# Reshaping a minibinder against Peptidase E

The target is Peptidase E from Flavihumibacter.

Target sequence: MAAILFKWAFISWLSWLHPFYVGVTEIQHNPAEKTLEISVKLFIDDFERALTDQYKTAVDLSNPKNPKQTEALVFQYIQNNFQLKVNGKPVQLEFVGYEKEREAAWCYIQVTGIAAVQQMELSNTLLYNVLNQQIHLIHMNVGNQRKSGKIMFPDKQFSASF

Starting minibinder: DEDEEEIDKLLENGDVEKLIDFLEEQVDDPDEELVEEVRKFFEDYKKNPKGRLEVFKLKMRLIRNGFDGKTVLKVFSRFLKR

Computed backbone of the complex, before any changes:
């Protein structure tokens, strides 16, 4: 009786030790170039699992066998899980590339044709296909204003006005 | 823009050290390795142009390490236009 209850309590306690992984999204308006300049930090192991799950093929971001094919899968995944509206209108993402830094992948994205920003709305579901505890910290920088938010599974949206 | 004129003057004179000082103006304890990487980028760019990703990541690295985003973007925009 007591040994069985202790075993179940121990198993339950171990399931509470799941690490939270925080993705970071930085969005910077460049009025001189009329662009949004974006970086997205994701834990690389989770990102590889998410890509593998989504596309049913093994993905290695650290040492890809086909770098151009890997980059295309990364961008396709981002387009499906990261949507931005500026001033009420959806915008087209352009993939600049990604890099590995320690335990993270940093994705670099640009949006062109953005002369002014009065409002931004981000939908971010990156890694949700493999993680139900994913958190996204969002930083939006327009002029002298920096507005930040947190998106936690299963929520997906953050909006700010400037 | 007076910042743009100052930046343009520094670029015309080839004064990389003053350009770095301009970037560091609002940063209390800048990452010295990052600053050195940016200095070499400015010194070497004309003879060894960097691709789009390299330039983009330097800008974003500066911003996420506490450099003022408007200043970073303005400096790089004026530098690359030349």
């Amino acid at each position: 009786m007591a040994a069985i209850l202790f075993k179940w309590a121990f198993i339950s306690w171990l399931s509470w030790l799941h690490p939270f992984y925080v993705g970071v999204t930085e969005i910077q308006h460049n009025p001189a170039e009329k662009t949004l300049e974006i970086s997205v930090k994701l834990f690389i192991d989770d990102f590889e699992r998410a890509l593998t799950d989504q596309y049913k093929t093994a993905v290695d971001l650290s040492n890809p066998k086909n770098p151009k094919q890997t980059e295309a899968l990364v961008f396709q995944y981002i387009q499906n899980n990261f949507q931005l509206k500026v001033n009420g209108k959806p915008v087209q993402l352009e993939f600049v590339g990604y890099e590995k830094e320690r335990e993270a992948a940093w994705c670099y994205i640009q949006v062109t044709g953005i002369a002014a920003v009065q409002q931004m709305e981000l939908s971010n579901t990156l890694l949700y296909n493999v993680l139900n505890q994913q958190i996204h910290l969002i930083h939006m920088n327009v002029g002298n204003q920096r507005k930040s938010g947190k998106i936690m599974f299963p929520d997906k949206q953050f909006s700010a006005s400037f | 823009d007076e910042d743009e004129e100052e930046i343009d003057k520094l670029l015309e004179n080839g004064d990389v050290e003053k350009l770095i000082d301009f970037l560091e103006e609002q940063v209390d304890d800048p990452d010295e390795e990052l600053v050195e990487e940016v200095r070499k980028f400015f010194e070497d760019y004309k003879k060894n142009p960097k691709g789009r990703l390299e330039v983009f990541k330097l800008k974003m690295r500066l911003i996420r390490n506490g450099f003022d985003g408007k200043t970073v973007l303005k400096v790089f925009s004026r530098f690359l236009k030349r």

The structures and binding effects described here may be plausible, but all are computed predictions, not measurements.

1. R61K+I63E+L73M is predicted to be damaging relative to the starting design, which remains the baseline. In that design, binder R61 forms a salt bridge with target E99, I63 rests against target Q28, and L73 touches target Q28 and N30. None of the replacements holds a steady contact. The binder also shifts, and its R52 loses target E94 and V96. With several changes at once, no single one can be blamed.

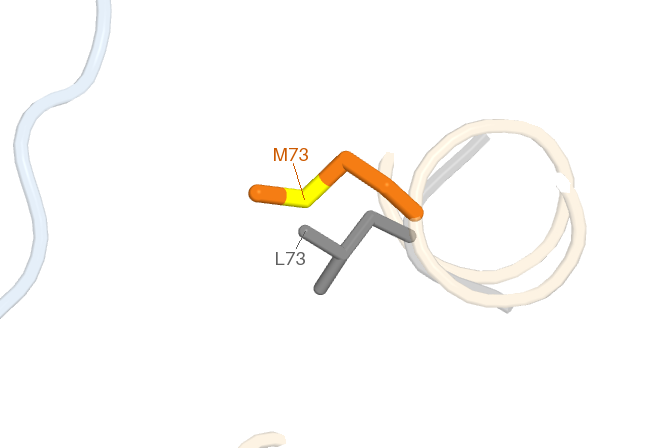
L73M with the old binder laid onto the new pose, the old side chain gray and the new one orange; target residues, blue in the close-ups, are too distant to be drawn here. Each close-up shows one of several predicted models, with close polar atoms joined by dashes; the text follows the consensus of the predictions, so the two can differ.

2. R64M is predicted to be advantageous and becomes the baseline. On the binder's fourth helix, R64 pairs with target E101, touches W106 and hydrogen-bonds to Y108. Methionine trades the polar links for packing against target V24, K41 and W106, while binder R61 picks up E101 and W106. A likely reading is that the neighboring arginine can serve E101, and that a positive charge is a poor fit so near target K41.

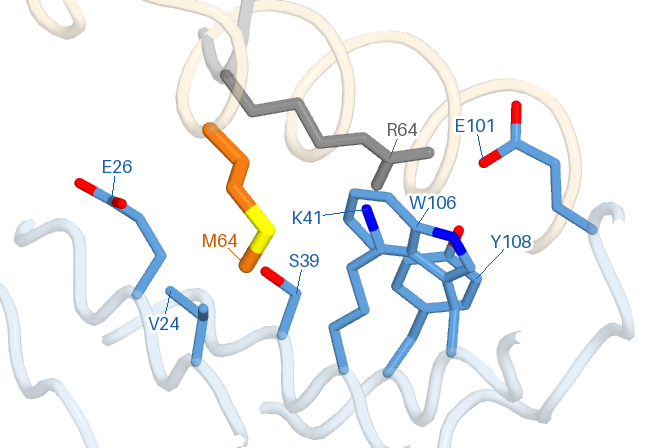
R64M with target V24, K41, E101, W106 and Y108.

3. For L53K+M60F+K70N, the predicted effect is advantageous, and all three replacements carry forward. Binder position 53 exchanges packing on target V96, G97 and Y108 for a hydrogen bond to the Y98 backbone. F60 covers the same target strand residues as methionine (E26, E37, I38, S39 and Y108), perhaps more snugly with its flat ring. On the fifth helix, N70 keeps the hydrogen bond to target N144 and adds one to the G143 backbone. The credit belongs to the combination.

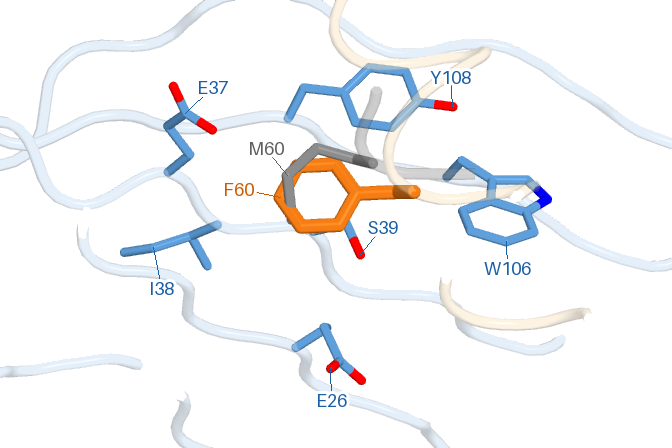
M60F with target E26, E37, I38, S39 and Y108.

4. K59R+L73I+R82K is predicted to be severely damaging, so the baseline stands. Binder position 59 keeps its salt bridge with target E37 but loses a hydrogen bond to Q28. I73 touches target Q28 and N30 just as leucine does, and binder position 82, in a loop, has no stable contact either way. These small differences do not explain so large a setback.

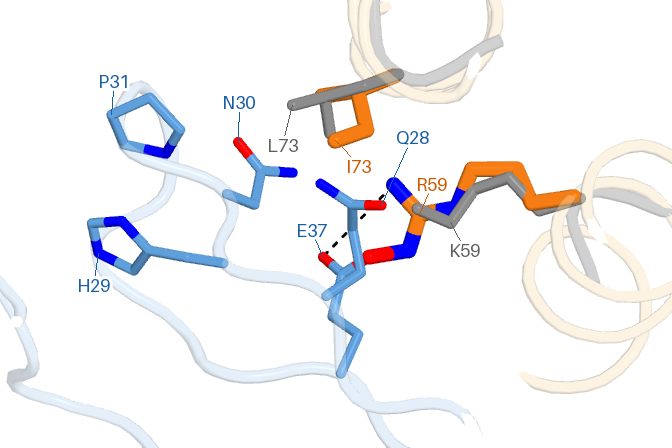
L73I and K59R with target Q28, N30 and E37.

5. The candidate F56M is predicted to be damaging and is dropped. Binder F56, on the fourth helix, lies against target E37, V96, Y108 and Q110. Methionine keeps all of these but Q110, and elsewhere binder R61 loses its salt bridge with target E99. The flexible chain may cover this patch less completely than a ring does.

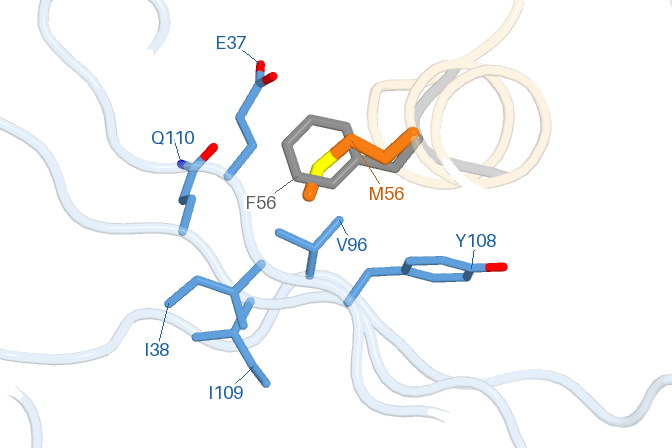
F56M with target E37, V96, Y108 and Q110.

6. F60R is also predicted to be damaging, leaving the baseline unchanged. Arginine abandons target E26, E37, I38 and S39. It instead forms salt bridges with target E99 and E101, packs against W106 and Y108, and hydrogen-bonds to Y108. Binder R61 meanwhile loses both glutamates. The new salt bridges thus seem merely borrowed from a neighbor, at the cost of the phenylalanine's broad packing.

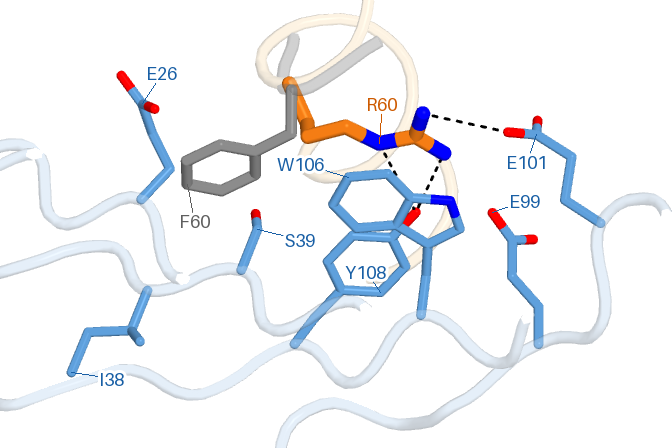
F60R with target E26, S39, E99, E101, W106 and Y108.

7. With F60Y+M64A+L73N, the prediction is strongly damaging, and the candidate is set aside. Binder Y60 gains a hydrogen bond to the backbone of target I109 but loses E26. The shorter A64 and N73 give up target V24 and Q28, respectively. The binder moves, and its R52 and K53 lose their hydrogen bonds to target Q110 and Y98. Thinner packing at several sites plausibly outweighs the new bond.

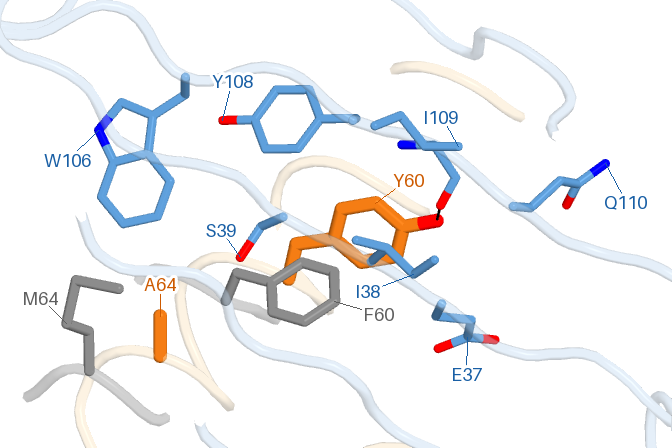
F60Y and M64A with target E37, S39, W106, Y108 and I109.

8. F60Y+R61E is predicted to be highly damaging and is not kept. No reliable bound arrangement emerges, so the new contacts cannot be read. In the baseline, binder F60 lies on the target's strands and R61 pairs with target E99 and E101. A glutamate would probably be repelled by that acidic pair, though the tyrosine's added hydroxyl may contribute too.

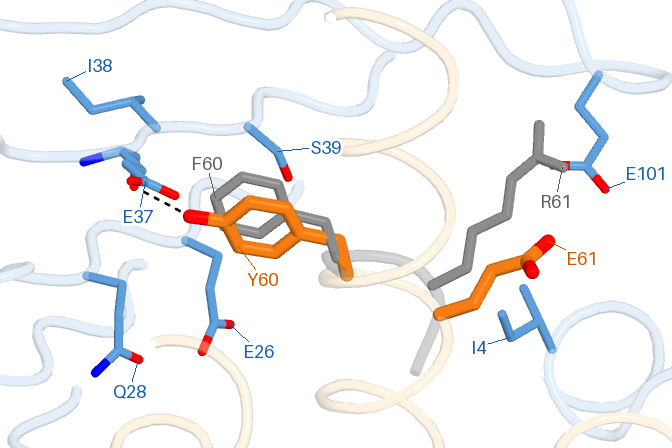
F60Y and R61E with target E26, E37, S39 and E101.

9. M64E+S77N is predicted to be advantageous, making it the new baseline. Binder E64 leaves target V24 but keeps W106, and both packs against K41 and forms a salt bridge with it. That pairing may offset the like charge of target E101 nearby. On the fifth helix, N77 hydrogen-bonds to target N30 as serine does, and binder R52 gains packing on target Q110. The salt bridge is an appealing explanation, but neither replacement is tested alone.

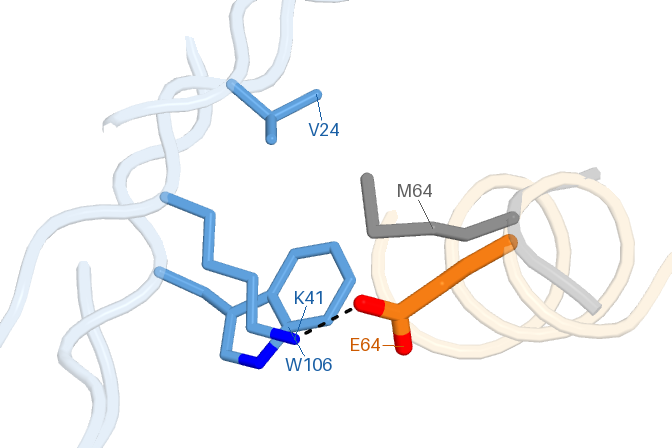
M64E with target V24, K41 and W106.

10. G69A is predicted to be tolerated, with no clear gain, so glycine stays. This position on the binder's fifth helix only grazes target Q28. Alanine's methyl group also brushes target N141 and R146, apparently too lightly to matter.

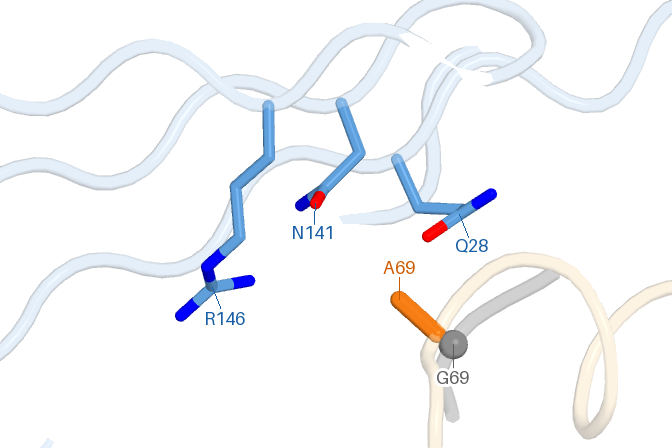
G69A with target Q28, N141 and R146.

11. The replacement F56K is predicted to be severely damaging, and the baseline holds. The binder no longer settles into a trustworthy position on the target. Lysine might look like a partner for target E37, but it replaces a ring that also covers V96, Y108 and Q110. Putting a charge against that partly hydrophobic patch is probably costly.

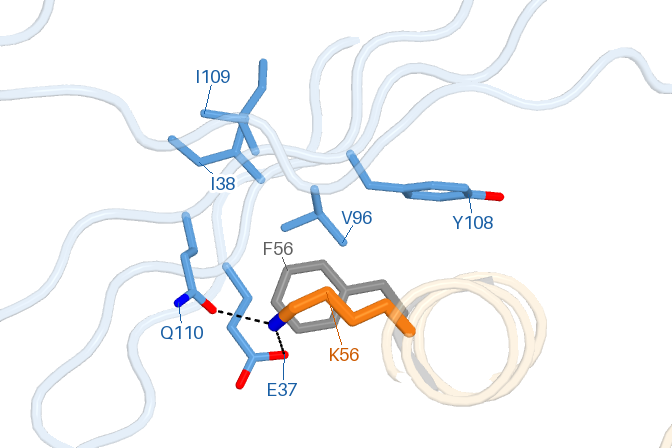
F56K with target E37, V96, Y108 and Q110.

12. R52K+F56M+L80M comes out as damaging in the prediction and is discarded. Binder K52 preserves arginine's packing on target V96 and Q110 and its hydrogen bond to Q110, but not the salt bridge with E33. M56 again misses target Q110, while binder position 80 has no lasting contact before or after. Either lost interaction could contribute.

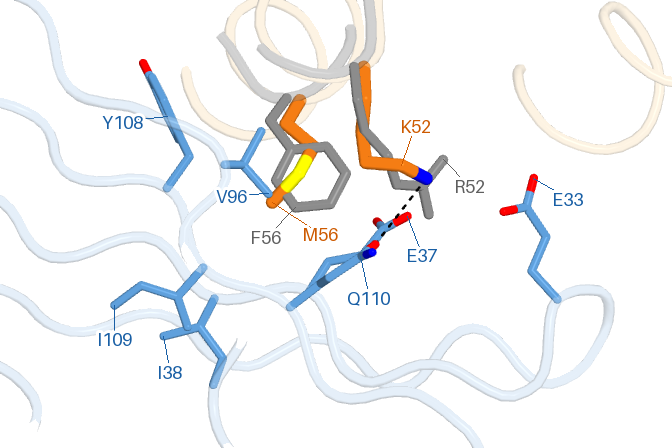
F56M and R52K with target E33, E37, V96, Y108 and Q110.

13. F56M+R61K+L73N is predicted to be damaging, so none of it carries forward. Binder M56 lacks target Q110, and K61 keeps the salt bridge with target E101 while losing E99 and W106. N73 retains target Q28 and N30 and adds a hydrogen bond to the H29 backbone. Binder R52 and K57 gain salt bridges with target E37 and E99, respectively, yet these additions appear not to make up for the losses.

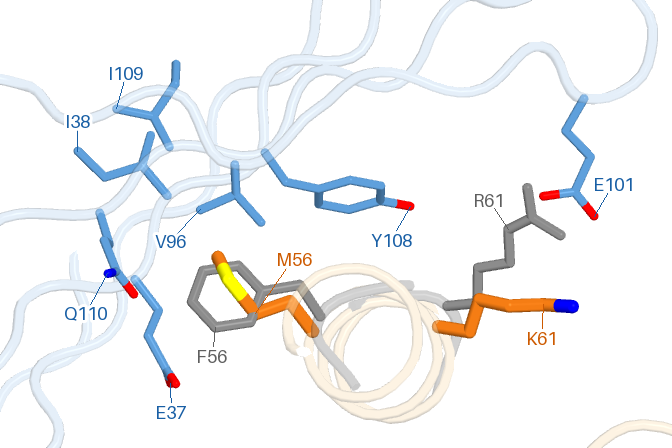
F56M and R61K with target E37, V96, E101, Y108 and Q110.

14. For K53R, the predicted verdict is tolerated, about level with the baseline, which keeps its lysine. Both binder side chains touch target Y108. Arginine gives up the hydrogen bond to the target's Y98 backbone and gains packing on G97 and a salt bridge with E99. It looks like an even exchange.

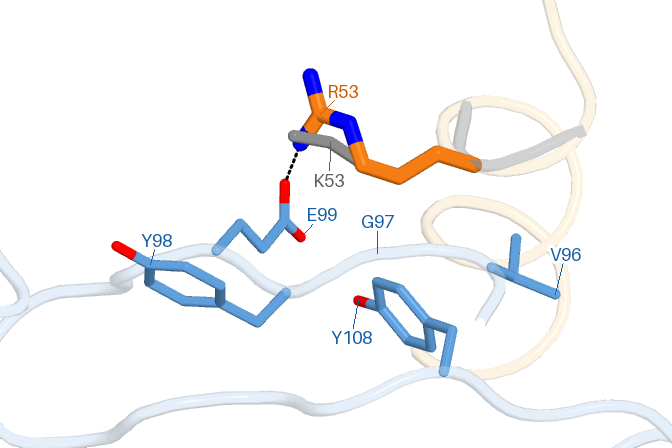
K53R with target G97, Y98, E99 and Y108.

15. E12A+E17D+F56M is predicted to be tolerated, without displacing the baseline. Binder positions 12 and 17, on the first and second helices, make no steady target contact in either form. M56 once more loses target Q110, and binder R52 trades its packing on Q110 for a salt bridge with target E37. The contacts do not establish why methionine passes here, but its cost evidently depends on context.

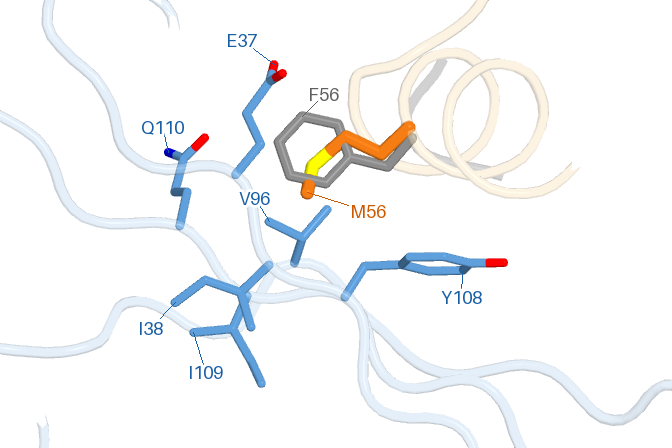
F56M with target E37, V96, Y108 and Q110.

The best design is candidate 9, which differs from the start by L53K+M60F+R64E+K70N+S77N. It is predicted to be far better than the starting binder, and its interface is modelled with confidence.

Final minibinder: DEDEEEIDKLLENGDVEKLIDFLEEQVDDPDEELVEEVRKFFEDYKKNPKGRKEVFKLKFRLIENGFDGNTVLKVFNRFLKR

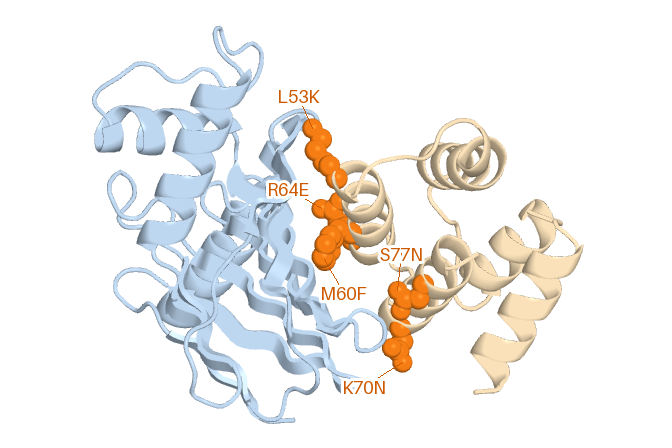
The whole final complex, with the target pale blue, the binder pale orange and the side chains that differ from the start as orange spheres.

The predictions favor a binder that lays its fourth helix across the target's strands, with phenylalanines at positions 56 and 60 covering the surface around target E37 and Y108. Positive charge at either position fares poorly. Methionine at 56 is at best tolerated, and tyrosine at 60 appears only in strongly damaging combinations.

Around those rings, the favored charges complement the target's. Binder R61 meets target E99 and E101, K59 meets E37, and R52 reaches E33 and Q110. Binder position 53 accepts lysine or arginine. Position 64, beside target K41 and W106, prefers methionine to arginine, and does better still as glutamate in the company of N77.

On the binder's fifth helix, the favored design uses asparagines at 70 and 77 to hydrogen-bond to target N144 and N30, with L73 against target Q28 and N30. Every candidate that replaces R61 or L73 is predicted to be damaging, though always alongside other changes, so both are best kept. Above all, the predictions argue against giving up the central packing for salt bridges that a neighboring residue already supplies.